A phenylalanine on one of the target's helices sits in the middle of a huddle of nanobody side chains. The target is a haemolysin-type calcium binding-related domain-containing protein from a Pseudomonadota bacterium, possibly just one domain of it. Every structure and binding change here is computed by a model that judges predicted interfaces, and none is measured.

The target: MSCCIPNKILQLVERNLPLSVGWRSIDQVFFDATVDPAGITVTMTGSDLVISYGTSDQLTIENWTDADYRIEQFHFAWDSSTLTDFQMDGLIAP

The starting nanobody: DVQLQASGGGSVQAGGSLRLSCVASQNIFNFFNMGWYRQVPGSQRERVALINSDKTFYAGSVEGRFTISRDNAKNSIYLQMNNLKPEDSAVYYCRAFSNGVYWGQGTQVTVSS

This is the structural model for those sequences.
């Protein structure tokens, strides 16, 4: 049973990490067609990136300020677009 | 913490050019990115241009007219603004993303018709 995929997210793709690290991290997120990239809100809480993508839909990416924990691609079925971590940084609210 | 000092604003007529500068208090070599944002009174601050070691990004309204650049030796980024239009009038803010998000003081750009 895959109980860990957040609402309105179709897929989380794990980064190909060396097994010696003992953990896996996500490098891609695929949002379903209900999520308009123009409608998301991006903020920082401490070192964590917080994406609000619906009324009660929120994705928290812990340790966003550490390059090893960043998610590199956010795909949106809404318009078939992709936001990179570079573009996501630009959306962080003042 | 990172301090950012923006300068180079001023008044020009439409079609003119300005060059903005932003100096960081620390070595920018390892920053995730830096960029320029702008704000008119009563509106949200909007993204104008971003730069990191590999890539640039421009808002569609300025693409082809504005050029962002980076000089690691001077810990600075620049925004060359050509063919300025009255709608480019705003307070321009420098931003850096290092161990967090840091903002400079704004510099006013005013473009007269």
């Amino acid at each position: 049973m895959s109980c860990c995929i957040p609402n309105k997210i179709l897929q989380l793709v794990e980064r190909n990490l060396p097994l010696s690290v003992g953990w896996r991290s996500i490098d891609q997120v695929f949002f379903d067609a209900t999520v308009d990239p123009a409608g998301i809100t991006v903020t920082m809480t401490g070192s964590d990136l917080v994406i609000s993508y619906g009324t009660s839909d929120q994705l928290t990416i812990e340790n966003w300020t550490d390059a090893d924990y960043r998610i590199e691609q956010f795909h949106f079925a809404w318009d078939s677009s992709t936001l990179t971590d570079f573009q996501m940084d630009g959306l962080i609210a003042p | 913490d990172v301090q950012l000092q923006a300068s180079g604003g001023g008044s020009v007529q439409a079609g003119g050019s300005l060059r903005l500068s932003c100096v960081a208090s620390q070595n920018i070599f390892n920053f995730f990115n830096m960029g320029w944002y702008r704000q008119v009174p009563g509106s949200q601050r909007e993204r104008v241009a971003l730069i990191n070691s590999d890539k640039t990004f421009y808002a569609g309204s300025v693409e082809g007219r504005f050029t962002i650049s980076r000089d690691n030796a001077k810990n600075s980024i620049y925004l060359q603004m050509n063919n300025l239009k009255p709608e480019d009038s705003a307070v321009y803010y420098c931003r850096a993303f290092s161990n967090g998000v840091y903002w400079g003081q704004g510099t006013q750009v005013t473009v007269s018709s």

Numbering runs sequentially along each chain, with no antibody scheme. That phenylalanine is the target's Phe86, and the binder meets it mainly with CDR2. CDR1 and CDR3 flank the target's Asp89, while the framework reaches its Gly90 and Pro94.

Round 1 combines Phe32→Leu in CDR1 with Leu50→Arg and Asn52→Leu in CDR2. For binding to the target, the set is predicted to be strongly detrimental. Phe32 lies against the target's Thr65, Ala67 and Arg70, and the other two against its Phe86. The variant has no reliable pose. Putting a charge on a greasy contact is a plausible cause, but no edit is isolated.

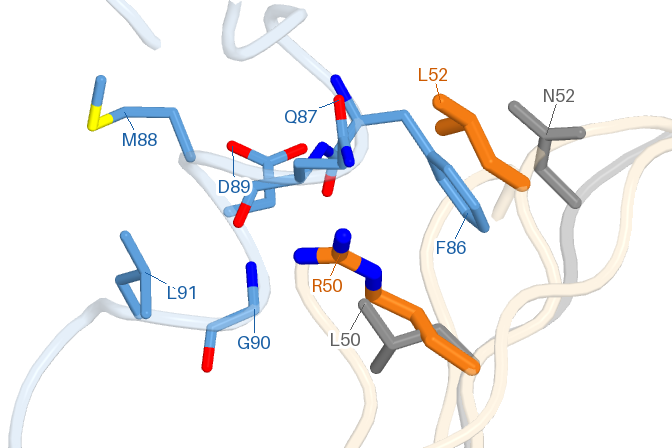
Leu50→Arg and Asn52→Leu laid onto the earlier pose near Phe86 and Gly90, with old side chains gray, new ones orange and target residues blue. Only one of the repeated predictions is pictured each time, with dashes for its possible hydrogen bonds; only those that persist from model to model count as bonds in the text.

Round 2 tries Asn33→Arg, Ile51→Phe and Phe97→Tyr, one in each CDR. This is likely a major setback. Asn33 hydrogen-bonds to the target's Asp89, Ile51 grazes its Phe86, and Phe97 nestles among its Met44, Trp64, Thr65, Asp89 and Ile92. All three grow, so crowding may be why the model cannot place the variant.

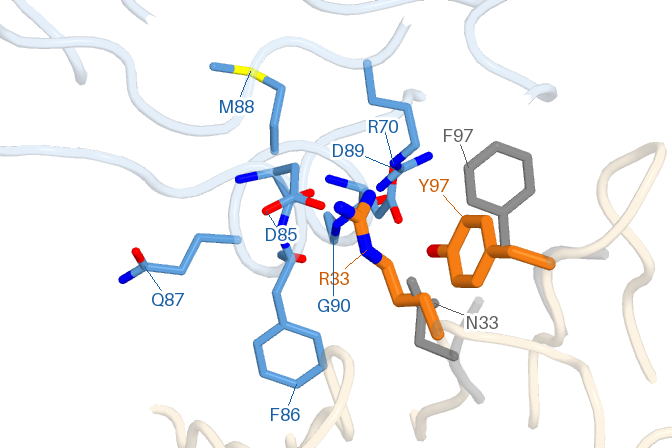
Phe97→Tyr and Asn33→Arg laid onto the earlier pose near the target's Phe86 and Asp89.

So here's the deal with round 3's Lys55→Gly variant: it is predicted to bind the target worse. Lysine's long chain rests on the target's Phe86, which glycine hardly reaches, and the binder's Phe97 also loses touch with the target's Thr65. This CDR2 position seems to need a side chain to cover the ring.

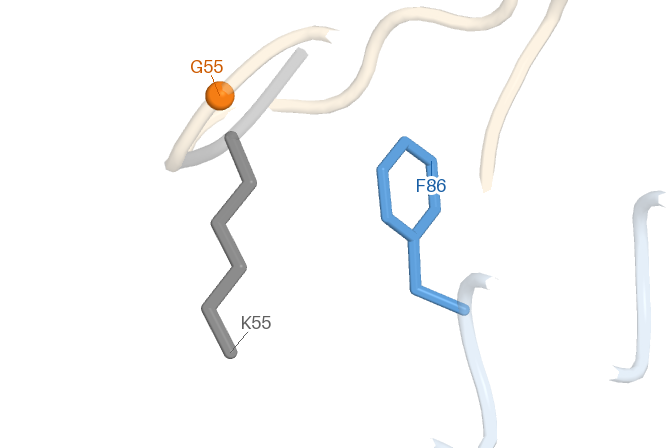
Lys55→Gly beside the target's Phe86.

Round 4's change: Lys55→Gln. Predicted effect on the binder's hold on the target: tighter. Glutamine keeps the contact with the target's Phe86, so the contacts alone don't explain the gain, though covering the ring without a charge may help. Gln55 joins the best design so far.

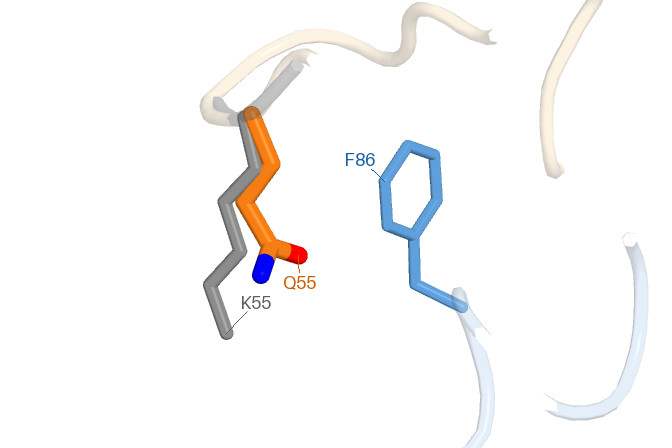
Lys55→Gln beside the target's Phe86.

For binding to the target, round 5's Leu50→Phe is expected to be highly detrimental. Leucine sits against the target's Phe86 and Gly90, and phenylalanine keeps both while adding Gln87. More contact need not mean a better fit: the rigid ring may be too bulky this close to the helix.

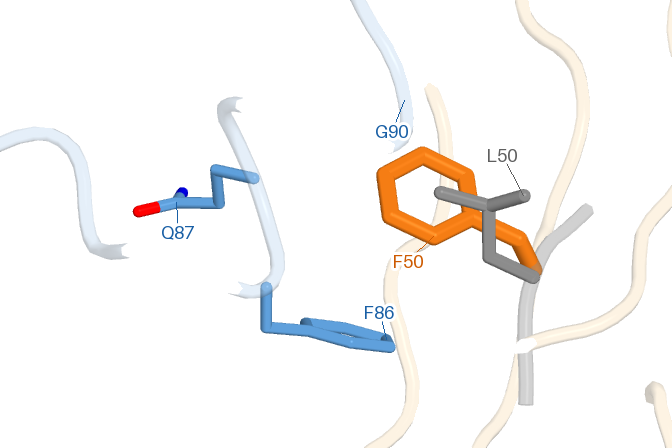
Leu50→Phe with the target's Phe86, Gln87 and Gly90.

Round 6's pairing of Ile51→Arg and Arg95→Met is likely a big step back. In CDR3, Arg95 hydrogen-bonds to the backbone of the target's Asp89, which methionine's side chain cannot do. No convincing pose emerges, and the new charge at 51 could share the blame.

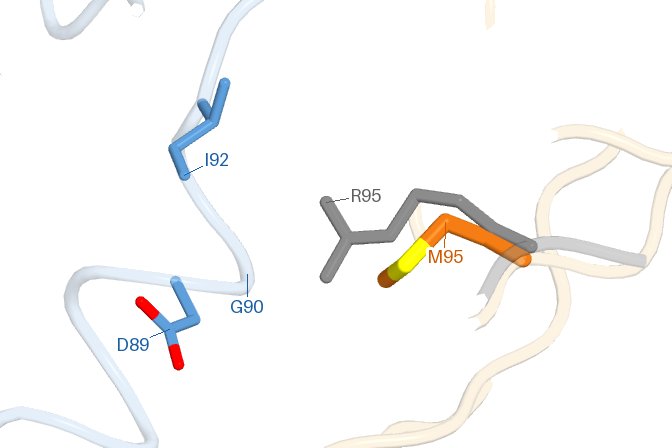
Arg95→Met laid onto the earlier pose near the target's Asp89, Gly90 and Ile92.

Here's the deal with round 7's variant, Thr56→Ile plus Val101→Ile: it is modelled to bind better. Position 56 only brushes the target's Phe86 either way. Position 101, in CDR3, stays against the target's Ile92, where an extra carbon may make a snugger hydrophobic contact. Meanwhile the hydrogen bond to the target's Gly90 backbone passes from the binder's Tyr37 to its Arg47. Both edits carry forward, with the credit unassigned.

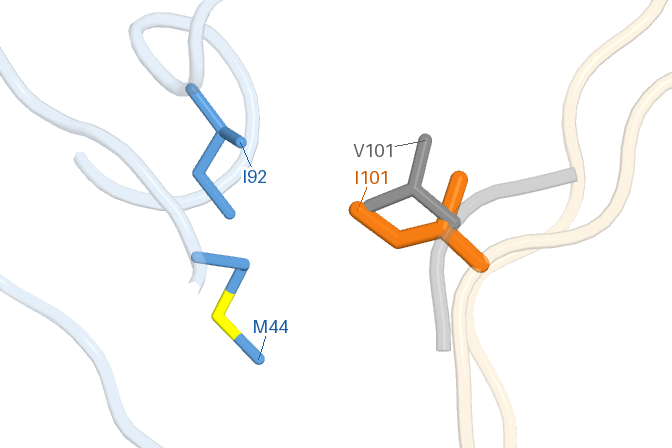
Val101→Ile with the target's Met44 and Ile92.

Round 8's changes: Asn33→Leu and Phe97→Met. Predicted hold on the target: much looser. Leucine cannot make Asn33's hydrogen bond to the target's Asp89, and methionine replaces the flat ring beside its Trp64 with a flexible chain. Either loss might leave the pose as uncertain as it is.

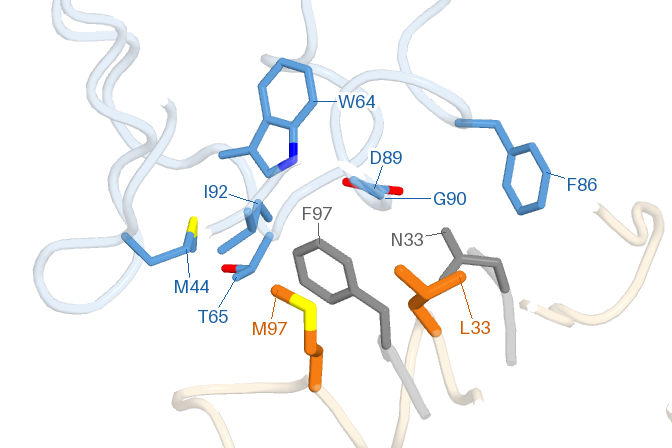
Phe97→Met and Asn33→Leu with the target's Met44, Trp64, Asp89 and Ile92.

For binding to the target, round 9's Asn33→Asp is predicted to be neutral. Aspartate still touches the target's Phe86, but trades the hydrogen bond to its Asp89 for a close contact between like charges. That would normally cost something, so keeping asparagine's size and shape may matter more here. The edit is not kept.

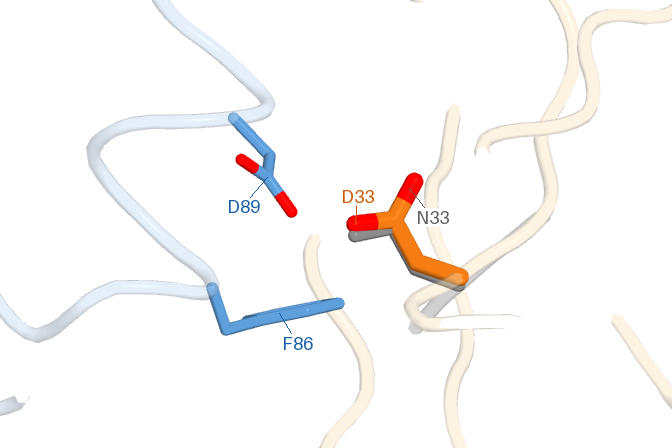
Asn33→Asp with the target's Phe86 and Asp89.

In round 10, Phe32→Pro, Ile51→Leu and Phe57→Pro together are likely a severe setback. They remove one ring from the target's Thr65, Ala67 and Arg70 and another from its Phe86, and the model finds no dependable pose. Prolines can also distort the backbone, though the edit at 51 cannot be cleared.

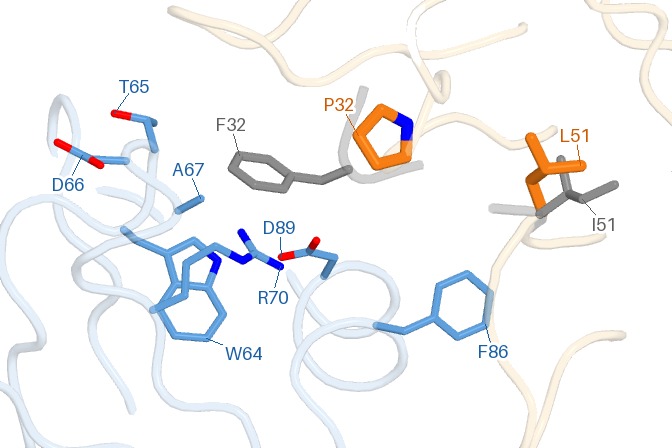
Phe32→Pro and Ile51→Leu laid onto the earlier pose near the target's Thr65, Ala67, Arg70 and Phe86.

Round 11 brings Asn33→Asp, Asn52→Gly and Asp54→Thr, and here's the deal: the variant is predicted to bind better. Asp33 again sits near the target's Asp89, Gly52 largely gives up asparagine's contact with its Phe86, and position 54 makes no lasting contact before or after. The binder's Gln55, however, now leans on and hydrogen-bonds to the target's Thr84. Since Asp33 alone was neutral, the CDR2 edits probably contribute, perhaps by letting the loop settle differently. All three enter the best design so far.

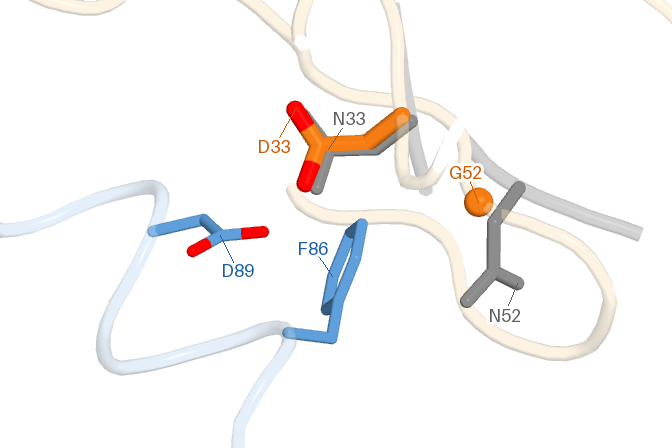
Asn33→Asp and Asn52→Gly with the target's Phe86 and Asp89.

Round 12's changes: Asp33→Met and Ile101→Val. Computed hold on the target: far looser, with no trustworthy pose. Valine sat comfortably against the target's Ile92 in earlier designs, so suspicion falls mainly on the long methionine, in aspartate's place between the target's Phe86 and Asp89.

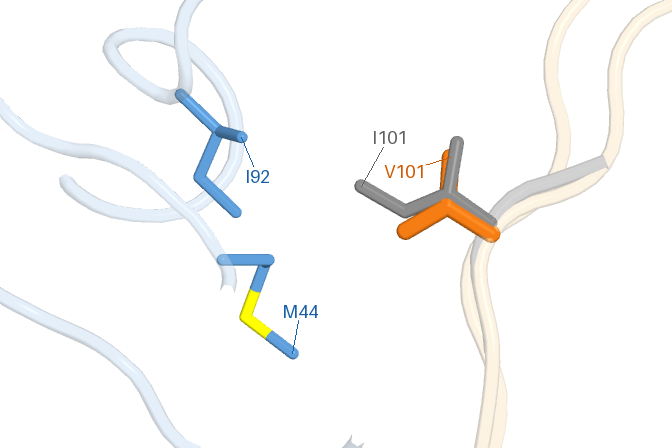
Ile101→Val laid onto the earlier pose near the target's Met44 and Ile92.

For binding to the target, round 13's Asp33→Glu is predicted to be sharply detrimental. Glutamate keeps the charge and adds just one methylene, yet the model can no longer seat the binder with confidence. The space by the target's Phe86 and Asp89 appears to suit only a short side chain.

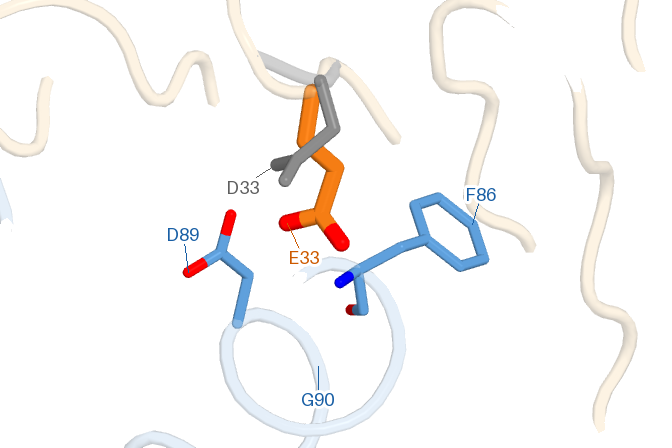
Asp33→Glu laid onto the earlier pose near the target's Phe86, Asp89 and Gly90.

Round 14's trio of Asp33→Arg, Ile51→Lys and Ile56→Trp is likely a large setback. Arginine could in principle pair with the target's Asp89, but it is much longer than aspartate, and no firm pose results. The other edits, both at the fringe of the target's Phe86, may contribute too.

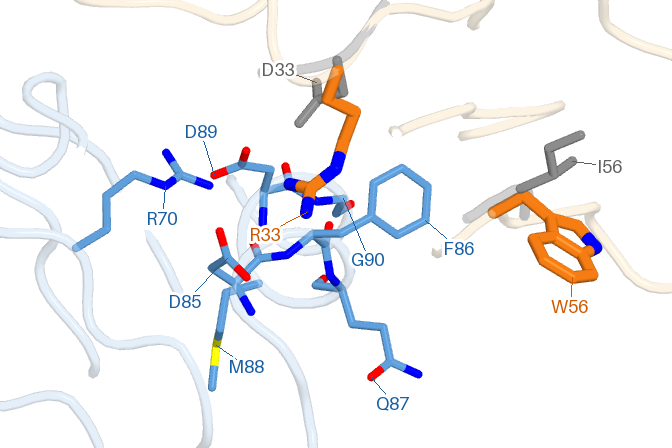
Ile56→Trp and Asp33→Arg laid onto the earlier pose near the target's Phe86 and Asp89.

The deal with round 15's Leu50→Glu, Ile51→Val and Phe57→Val variant is that it is expected to bind far worse. Leu50 and Phe57 give the target's Phe86 a hydrophobic cover. Charging one and shrinking the other plausibly spoils it, although the pose is too uncertain to tell and position 51 changes as well.

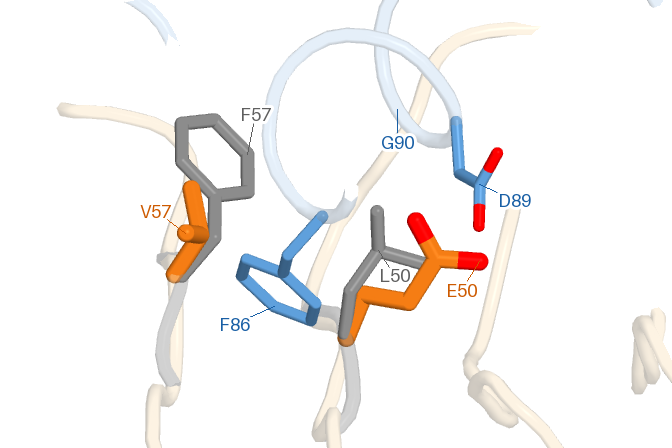
Leu50→Glu and Phe57→Val laid onto the earlier pose near the target's Phe86 and Gly90.

Round 16's change: Ile56→Tyr. Predicted hold on the target: neither tighter nor looser. Both side chains only skim the target's Phe86, which suggests this position has room to spare and little to grip. Ile56 stays.

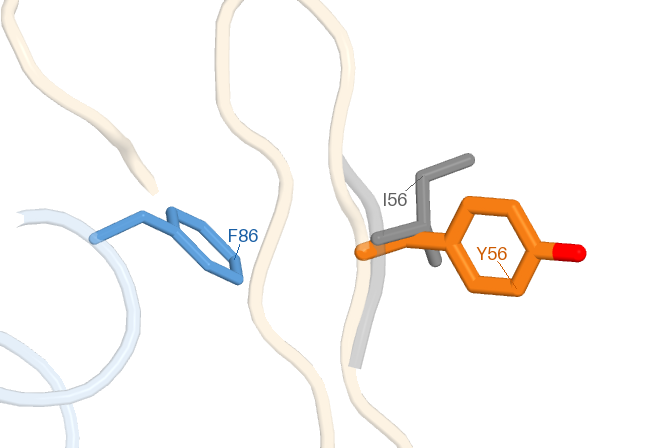
Ile56→Tyr near the target's Phe86.

For binding to the target, round 17's Asp33→Trp with Asn99→Arg is modelled as very detrimental. Asn99, in CDR3, scarcely meets the target's Thr65, whereas Asp33 is tucked against its Phe86 and Asp89. The lack of a credible pose fits crowding at 33, though Arg99 is never tested alone.

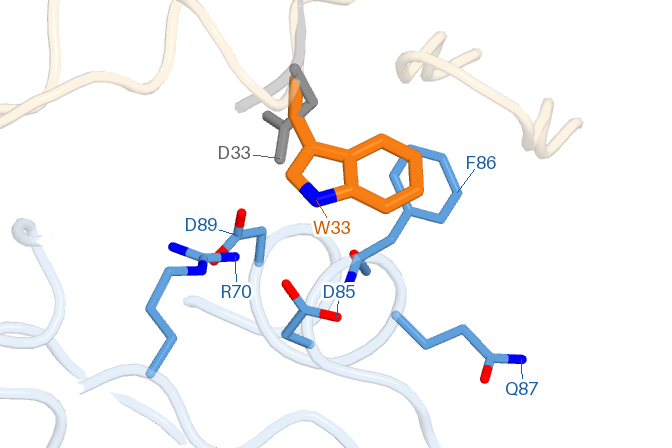
Asp33→Trp laid onto the earlier pose near the target's Phe86 and Asp89.

Round 18's Ile51→Leu is likely a major setback. Isoleucine's faint contact with the target's Phe86 disappears, the pose shifts, and the binder's Gln55 no longer rests on the target's Thr84. So slight a contact hardly explains the loss, and Ile51 may instead brace CDR2 from within. That also clouds every earlier round that altered 51 alongside other positions.

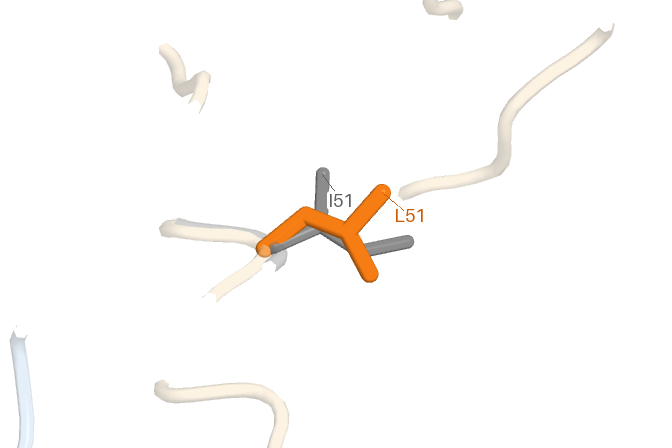
Ile51→Leu with the old binder laid onto the new pose, and no target residue close enough to draw.

The best design overall comes from round 11, carrying Asp33, Gly52, Thr54, Gln55, Ile56 and Ile101. It is predicted to bind far better than the start, and the model is confident in its interface.

Its sequence: DVQLQASGGGSVQAGGSLRLSCVASQNIFNFFDMGWYRQVPGSQRERVALIGSTQIFYAGSVEGRFTISRDNAKNSIYLQMNNLKPEDSAVYYCRAFSNGIYWGQGTQVTVSS

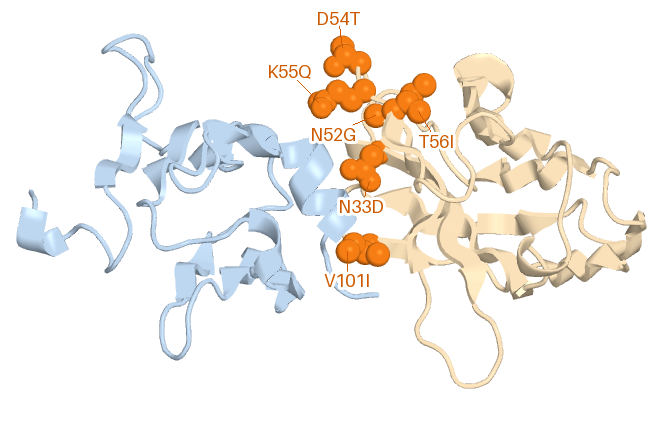
The whole final complex, with the target pale blue, the binder pale orange and side chains that differ from the start as orange spheres.

So what does this target want? The predictions favor covering its Phe86 with the binder's Leu50 and Phe57, plus a neutral, polar Gln55 that can also hydrogen-bond to the target's Thr84. Beside the target's Asp89, they favor a short asparagine or aspartate at 33. Isoleucine is favored at 51 despite its marginal contact, while 56 accepts quite different side chains.

The best design also keeps the aromatic Phe32 on the target's Thr65, Ala67 and Arg70, Phe97 by its Met44 and Trp64, and the hydrophobic Ile101 on its Ile92. The binder's Arg95 and Arg47 bond to the target's backbone at Asp89 and Gly90, and its Tyr37, Arg45 and Trp103 meet the target's Pro94. None of these is edited alone, so their individual worth is less certain. The clearest things to avoid, by these predictions, are a longer side chain at 33, a bulky ring at 50, leucine at 51 and glycine at 55.